User: My target is a cupin type-2 domain-containing protein, possibly just one domain: MNIGEYKQLASLIRDTDVYKVYDLTQLNQLNVSLTELHIHKSTSGHAHDAADEVYFFIDGVGTIEIDGEKFKVKPGDMITVPGGKFHKVYNEGDKDLNFWTVFEKYEGRGK

The starting binder is: MKKKRKINITKKEAKKLLRLFLREMENGEVAEVVLSLFGDMIDPLAELLDEDDKKIIRLARSVIKKMQDEKN

Computed backbone of the complex, before any changes:
């Protein structure tokens, strides 16, 4: 399945000058999100309480910060953010930084 | 010029993720939506697993191939 088909079924939950975020909530086992982080922007930073999140970077270059430690990222990189840790993604390239976020679905949360 | 991808998840977590993806692929309503993501993730996940764990990778690749063939 290509990204165009994903976007048709996913919900566009954020569309700002920072990024576009498409959440797919129809899955039974996983939460999947696609983020298109715009040039020179960064996410606002957050922490999930319990779930490890897997970031899979597909286009562009940047940095992921996890509890203050910074790691360069490029297409093909797969980075786990342990549950409860603060993280923030920075786009340091000359185009959108596109990445998937995948984490196990919480009972009763849905997001 | 080799570009090695950075993968920092554990073997245990990789196997868990593969099992969860396989369960999602059994649900026909949404399986097609994630086929591209799962197909792109399979090679990075396989780099983490040793020979004892390659059975789940072979199963996952077989499922992806079957789903791709059914679309064509």
């Amino acid at each position: 399945m290509n990204i165009g088909e994903y976007k048709q079924l996913a919900s566009l939950i954020r569309d700002t000058d920072v990024y576009k975020v498409y959440d797919l909530t129809q899955l039974n086992q996983l939460n999947v999100s696609l983020t298109e982080l715009h040039i020179h922007k960064s996410t606002s930073g957050h922490a999930h309480d319990a779930a490890d999140e897997v970031y899979f970077f597909i286009d562009g270059v940047g940095t992921i910060e996890i509890d203050g430690e910074k790691f360069k990222v490029k297409p093909g990189d797969m980075i786990t953010v342990p549950g409860g840790k603060f993280h923030k993604v920075y786009n340091e390239g000359d185009k959108d930084l596109n990445f998937w976020t995948v984490f196990e679905k919480y009972e009763g949360r849905g997001k | 010029m080799k570009k090695k991808r950075k993968i920092n998840i554990t073997k245990k977590e990789a196997k868990k993720l593969l099992r969860l993806f396989l369960r999602e692929m059994e649900n026909g309503e949404v399986a097609e939506v994630v086929l591209s993501l799962f197909g792109d993730m399979i090679d990075p996940l396989a780099e983490l697993l040793d020979e004892d764990d390659k059975k789940i990778i072979r199963l996952a690749r077989s499922v992806i191939k079957k789903m791709q063939d059914e679309k064509n």

How does it sit?

Advisor: A short binder strand pairs with the target strand around Met78. The binder's first helix meets target Leu27 to Leu30 and Glu104, while its second covers a hydrophobic patch including target Phe56, Met78 and Trp100. All structures and binding changes here are computed by a model, not measured.

User: What about p.Glu13Asp, p.Leu37Asn and p.Asp40Arg in the binder? Glu13 lies near the target's like-charged Asp52, Leu37 touches target Val32 and Trp100, and Asp40 touches target Phe56.

Advisor: Predicted affinity decreases sharply, and no reliable pose emerges. Polar asparagine may suit that hydrophobic patch poorly.

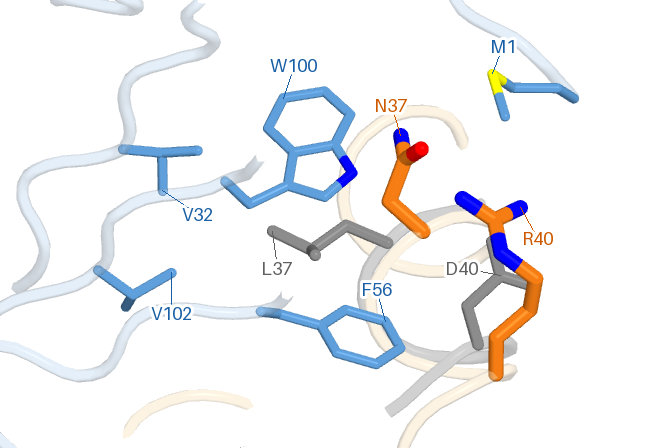
Mutations p.Leu37Asn and p.Asp40Arg near target Val32, Phe56 and Trp100, with old side chains gray, new ones orange and target residues blue. The close-ups each come from a single predicted structure, whose polar contacts are dashed; some don't hold up in repeat predictions, and the text doesn't count them.

User: And p.Lys6Arg, p.Lys16Tyr and p.Phe21Ile? Lys6 pairs with the target strand, Lys16 forms a salt bridge with target Glu104, and Phe21 touches target Leu30.

Advisor: This design scores below the start. Its placement is uncertain, though tyrosine cannot keep the salt bridge.

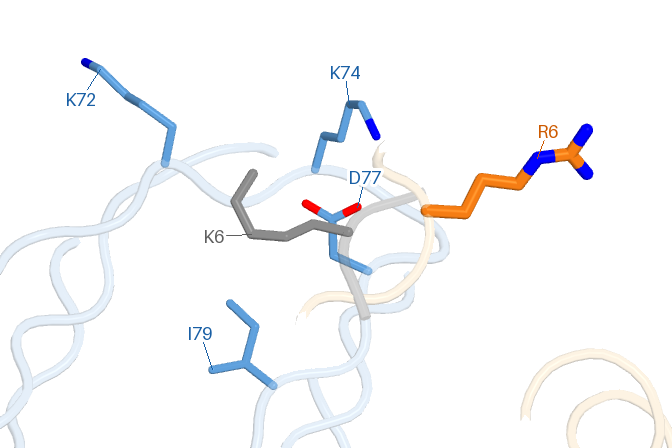
Mutation p.Lys6Arg with target Lys72, Lys74, Asp77 and Ile79.

User: Take p.Asn8Ile, p.Glu13Gln and p.Glu24Asp. Asn8 touches target Ile79, Glu13 neighbors target Asp52, and Glu24 hydrogen-bonds to the target backbone from Asn28 to Leu30.

Advisor: Predicted binding is essentially unchanged. Ile8 adds target Phe71 and Gln13 bonds to target Asp52, but the shorter Asp24 stops packing against target Leu30, so gains and losses may cancel.

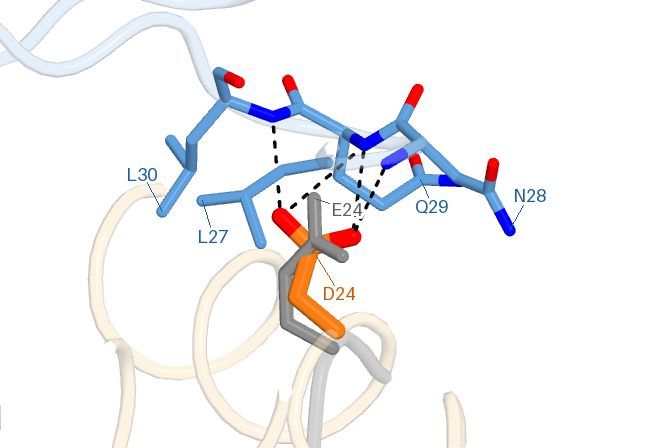
Mutation p.Glu24Asp with target Leu27 to Leu30.

User: Suppose p.Asn8Ile comes with p.Asn27Asp, where Asn27 only grazes target Asn28?

Advisor: The pair is predicted to strengthen binding greatly, and becomes the working design. Ile8 packs against target Phe71 and Ile79, with backbone bonds to target Met78 and Thr80, while Asp27 bonds to target Gln29. Isoleucine suits strands and hydrophobic neighbors, but neither mutation is tested alone.

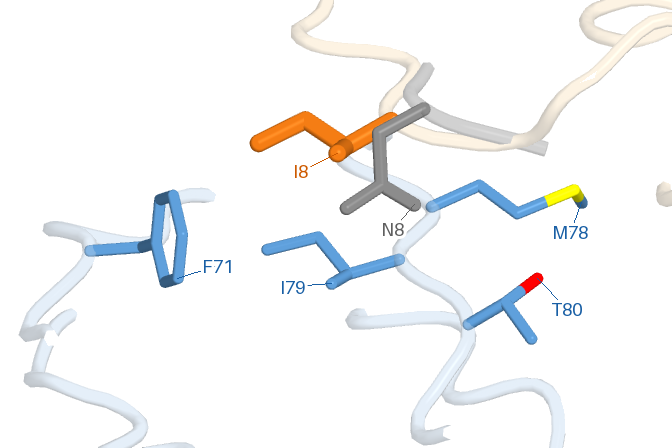
Mutation p.Asn8Ile with target Phe71, Met78, Ile79 and Thr80.

User: Now p.Glu13Gln, p.Glu24Asp and p.Glu29Lys? Glu13 sits by target Asp52 and Thr80, Glu24 holds the target's Asn28 loop, and Glu29 has no lasting contact.

Advisor: These are predicted to diminish binding severely. Gln13 again bonds to target Asp52, but Asp24 stops packing against target Asn28, and binder Phe21 and Asp27 lose contacts. A looser first helix may be responsible.

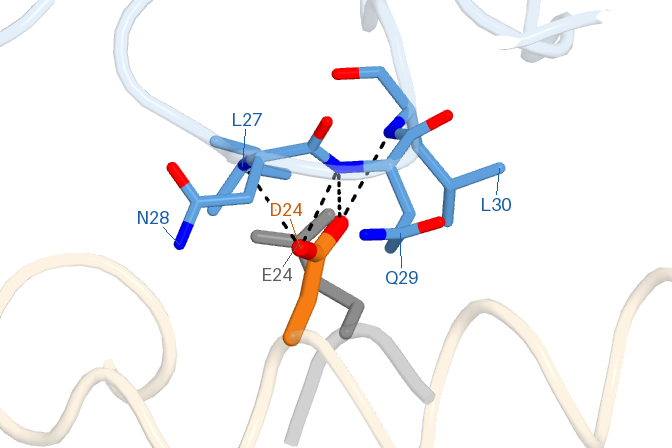
Mutation p.Glu24Asp beside target Leu27 to Leu30.

User: How about p.Lys6Gln, p.Glu24Met and p.Phe38Met? Lys6 rests on target Asp77, Glu24 holds that same loop, and Phe38 touches target Leu30.

Advisor: They score far below the working design, without a dependable pose. Methionine cannot reproduce Glu24's side-chain hydrogen bonds, which may contribute.

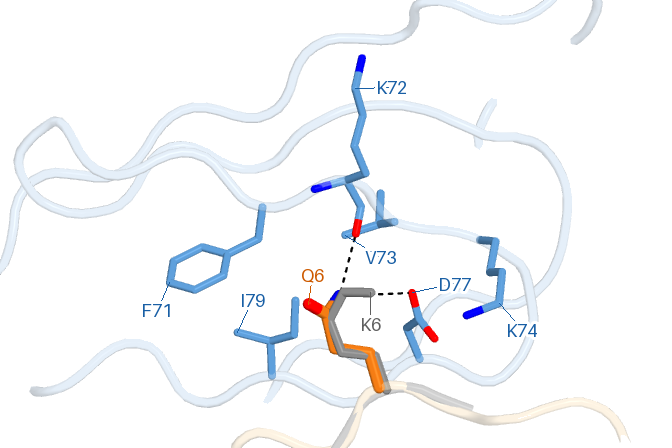
Mutation p.Lys6Gln with target Phe71, Lys74, Asp77 and Ile79.

User: Consider p.Lys3Arg, p.Glu24Lys and p.Val33Pro. Lys3 has no stable partner, Glu24 bonds to the target loop, and Val33 touches target Met1, Asn2, Glu5 and Tyr6.

Advisor: The set is predicted to destabilize the complex badly, leaving its arrangement unclear. Lysine cannot accept those hydrogen bonds, and proline may distort the second helix.

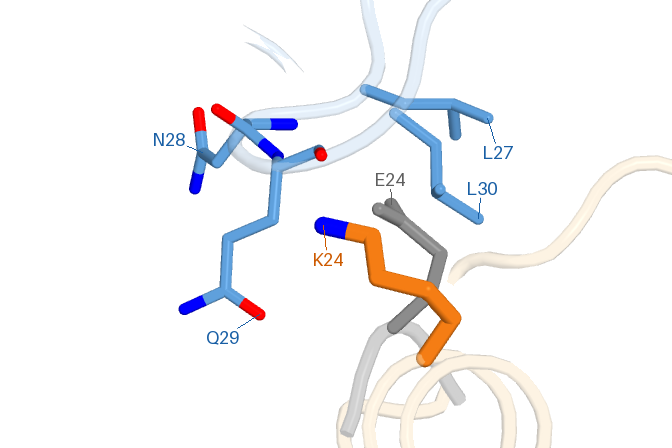
Mutation p.Glu24Lys with target Leu27 to Leu30.

User: What of p.Lys6His, p.Lys16Tyr and p.Met41Tyr? Lys6 contacts target Asp77 and Met78, Lys16 pairs with target Glu104, and Met41 touches target Phe56, Met78 and Val102.

Advisor: Predicted affinity decreases steeply. His6 only brushes the target strand, Tyr16 trades the salt bridge for a hydrogen bond, and Tyr41 misses target Val102. Each could contribute.

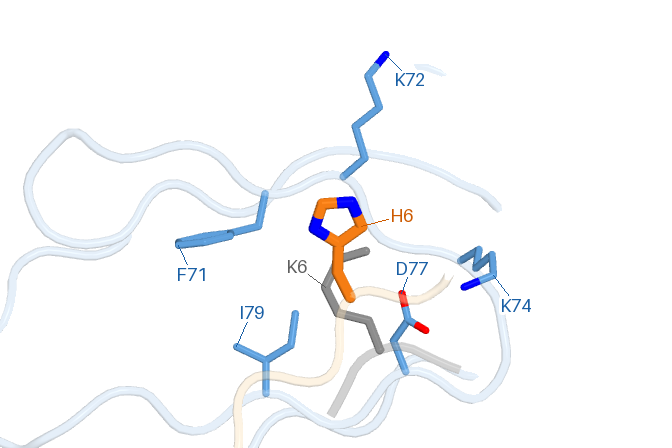
Mutation p.Lys6His with target Lys72, Lys74, Asp77 and Ile79.

User: And p.Arg5Glu, p.Lys6Tyr and p.Pro44Val? These positions contact target Gly76, Asp77 and Met78, respectively.

Advisor: They are predicted to weaken binding greatly. Val44 adds target Phe56, but Glu5 and Tyr6 make no steady contact, and binder Ile8 loses its backbone pairing with target Thr80. The binder's strand seems to peel away.

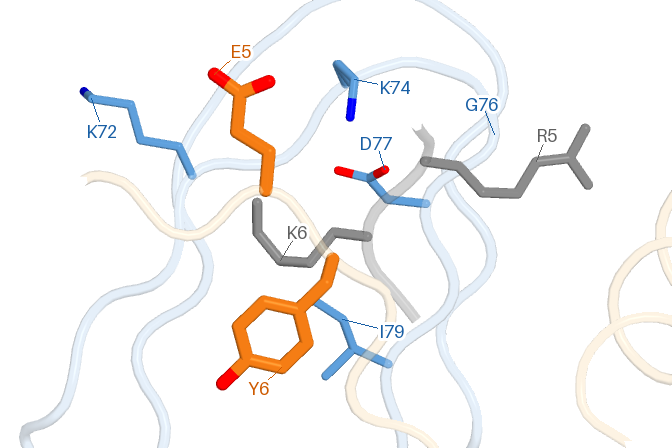
Mutations p.Arg5Glu and p.Lys6Tyr with target Lys74, Gly76 and Asp77.

User: Try p.Glu13Arg, p.Glu29Lys and p.Ser36Asp. Glu13 faces target Asp52, Glu29 has no regular partner, and Ser36 skims target Met1.

Advisor: This combination is predicted to boost binding substantially, and is now the working design. Arg13 forms a salt bridge with target Asp52, plausibly turning repulsion into attraction. Asp36 packs against target Met1 and bonds to target Asn2's backbone, so it may share the credit. Lys29 stays unengaged.

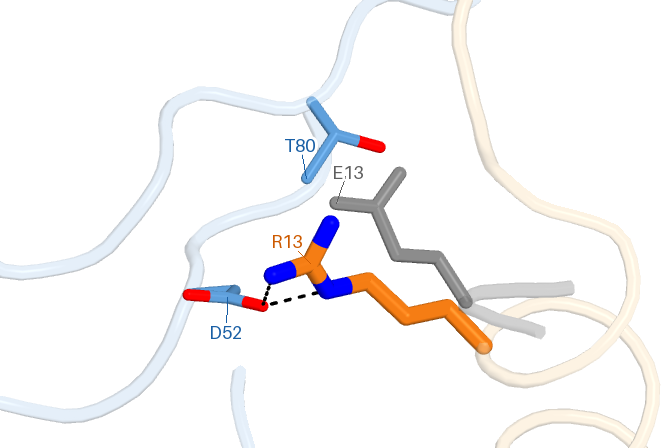
Mutation p.Glu13Arg with target Asp52 and Thr80.

User: What happens with p.Arg5Gly and p.Val34Ile? Arg5 touches target Gly76, and Val34 touches target Tyr6 and Leu27.

Advisor: Predicted affinity decreases a great deal. Ile34 adds target Val32, but Gly5 leaves target Gly76, and binder Lys4 loses its backbone bond to target Lys74. Flexible glycine may loosen the approach to the strand.

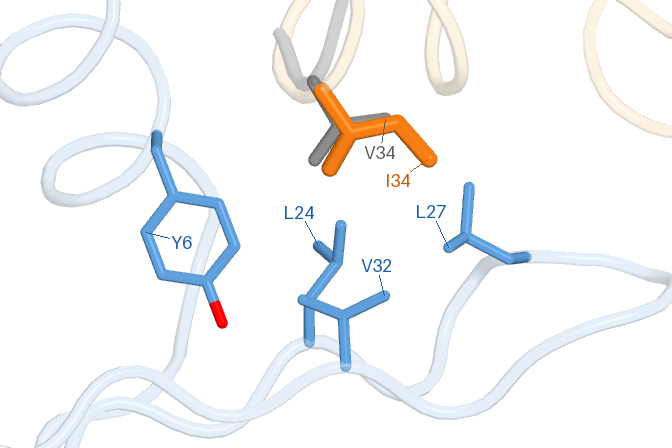
Mutation p.Val34Ile with target Tyr6, Leu24, Leu27 and Val32.

User: And p.Arg5Gly with p.Glu24Asp, where Glu24 lies along target Leu27 to Leu30?

Advisor: That scores below the working design. Asp24 keeps its hydrogen bonds but packs less, and binder Lys4 again releases target Lys74, consistent with glycine loosening that stretch.

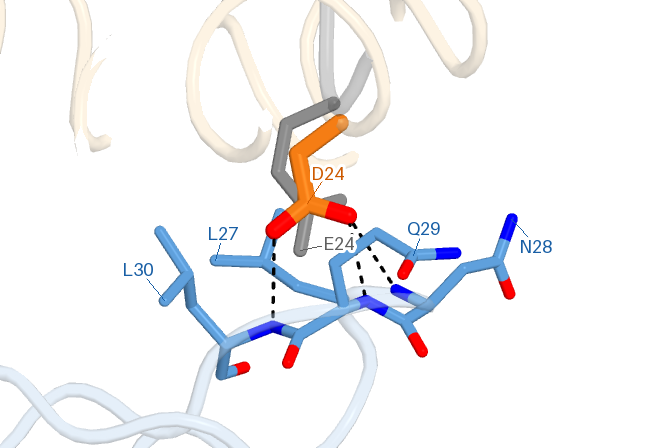
Mutation p.Glu24Asp near target Leu27 to Leu30.

User: How do p.Lys2Phe, p.Ile9Met and p.Ala31Pro fare? Lys2 has no settled contact, Ile9 barely reaches target Val54, Met78 and Thr80, and Ala31 grazes target Leu27.

Advisor: They are predicted to stabilize the complex, and carry forward as the working design. Met9 packs against target Val54 and Met78, and Pro31 against target Leu9, while Phe2 remains free. Methionine's longer reach probably helps fill the hydrophobic gap.

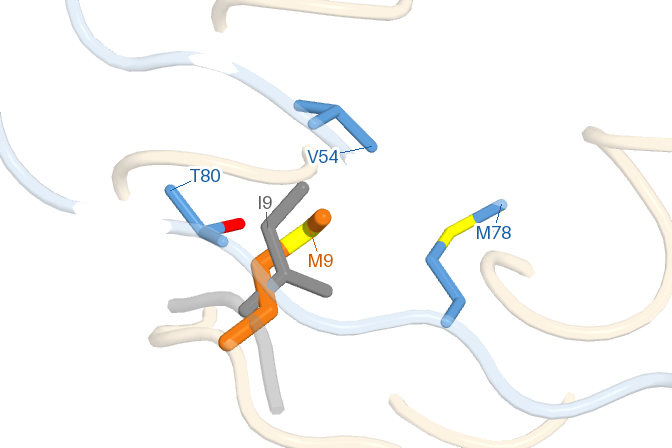
Mutation p.Ile9Met with target Val54, Met78 and Thr80.

User: What about p.Lys3Gly and p.Arg58Asp? Lys3 touches target Lys74, and Arg58 has no steady partner.

Advisor: Predicted affinity stays about level, so the working design stands. Neither new residue engages the target, suggesting that Lys3's contact matters little.

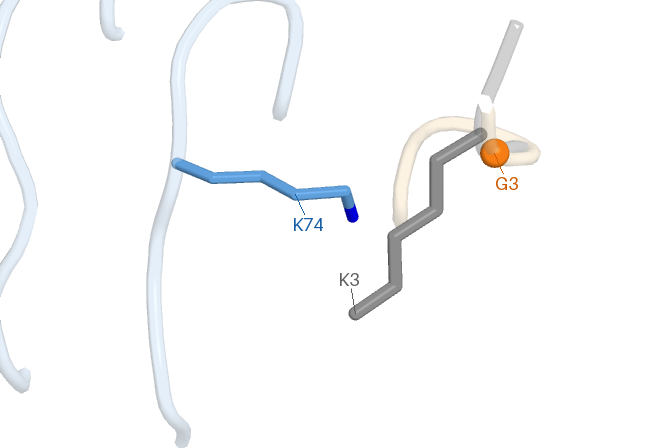
Mutation p.Lys3Gly with target Lys74.

User: Then p.Lys3Leu, p.Arg23Asn and p.Val33Arg? Lys3 touches target Lys74, Arg23 target Gln29, and Val33 target Met1, Glu5 and Tyr6.

Advisor: Together they score far below the working design. Arg33 gains a salt bridge with target Glu5 but leaves target Tyr6. The binder shifts, and its Lys4 and Arg5 lose their contacts, perhaps because arginine is too large at position 33.

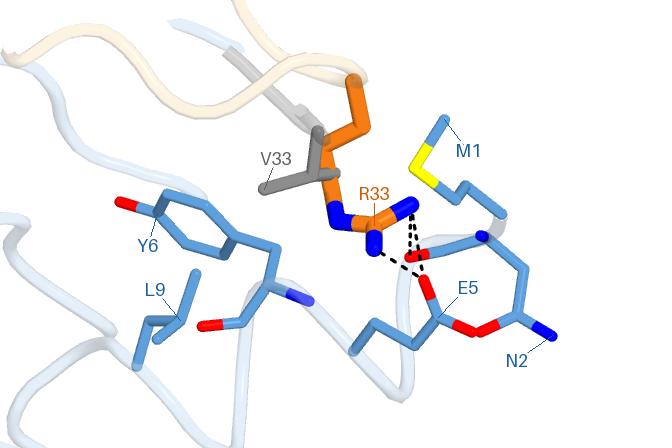
Mutation p.Val33Arg with target Met1, Glu5, Tyr6 and Leu9.

User: Consider p.Arg5Tyr, p.Lys16His and p.Arg23Tyr. Arg5 bonds to target Gly76's backbone, Lys16 pairs with target Glu104, and Arg23 touches target Gln29.

Advisor: This design is predicted to weaken binding. Both tyrosines keep their packing, but Tyr5 lacks the hydrogen bond, and His16 offers a hydrogen bond instead of the salt bridge. Those polar losses are a likely cause.

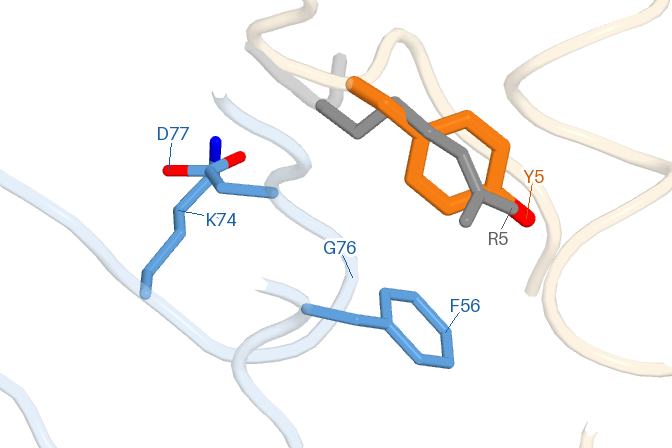
Mutation p.Arg5Tyr with target Phe56, Lys74, Gly76 and Asp77.

User: And p.Met9Pro, p.Glu24Asp and p.Leu37Glu? Met9 touches target Val54 and Met78, Glu24 holds the target loop, and Leu37 touches target Met1 and Trp100.

Advisor: Predicted affinity decreases drastically, with no trustworthy pose. Proline may kink the strand's exit, and glutamate, like asparagine earlier, would put a polar group against hydrophobic surface.

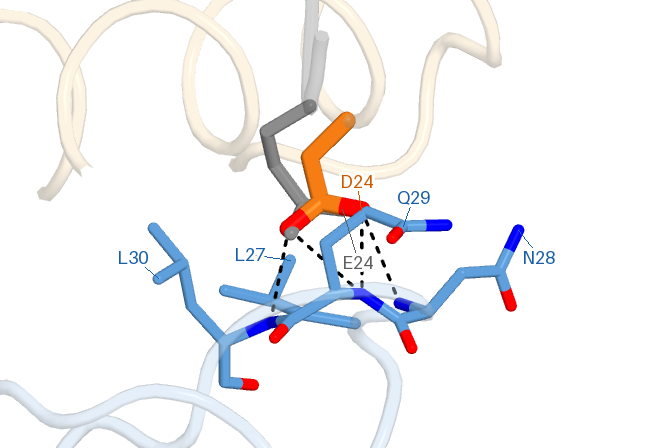
Mutation p.Glu24Asp alongside target Leu27 to Leu30.

User: What of p.Val33Ile, p.Asp40Ala and p.Leu45Ile? Val33 touches target Met1, Glu5 and Tyr6, Asp40 target Phe56, and Leu45 target Met78.

Advisor: They score about the same as the working design, which is retained. Ile33 adds target Asn2, Ala40 keeps target Phe56, and Ile45 draws back from target Met78, apparently a balanced exchange.

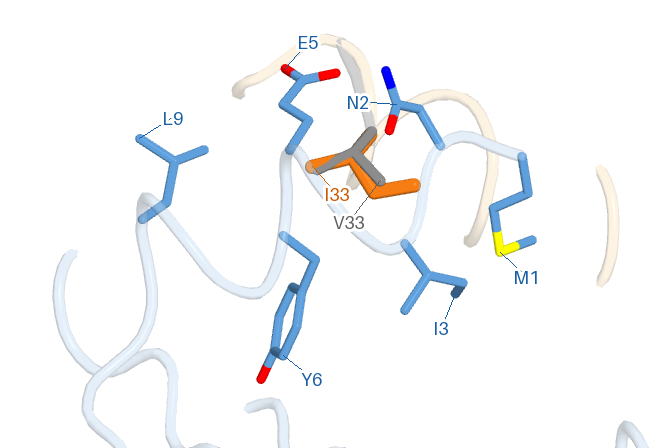
Mutation p.Val33Ile with target Met1, Asn2, Glu5 and Tyr6.

User: Which design is best overall?

Advisor: The one carrying p.Lys2Phe, p.Asn8Ile, p.Ile9Met, p.Glu13Arg, p.Asn27Asp, p.Glu29Lys, p.Ala31Pro and p.Ser36Asp scores far above the start, with a confidently predicted interface: MFKKRKIIMTKKRAKKLLRLFLREMEDGKVPEVVLDLFGDMIDPLAELLDEDDKKIIRLARSVIKKMQDEKN

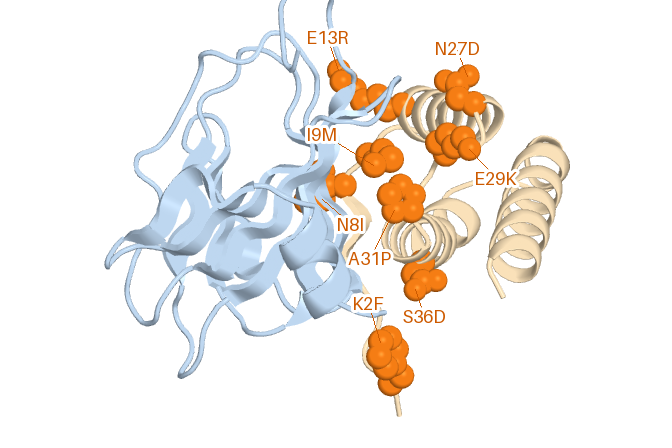
The final complex, with the target pale blue, the binder pale orange and side chains differing from the start as orange spheres.

User: So what does this target want?

Advisor: The predictions favor a binder strand paired with target Met78 and Thr80, led in by Arg5 and Lys6, with hydrophobic Ile8 against target Phe71 and Ile79 and Met9 against target Val54. They favor positive charges at binder positions 13 and 16, facing target Asp52 and Glu104, and glutamate at 24 for the target's Asn28 loop. On the second helix, they favor valine or isoleucine at 33, with Leu37 and Met41 covering the hydrophobic patch.

They disfavor replacing binder Arg5, Lys6 or Lys16, polar residues at 37, and proline at 9 or 33. Because mutations always come in groups, each of these preferences is an inference.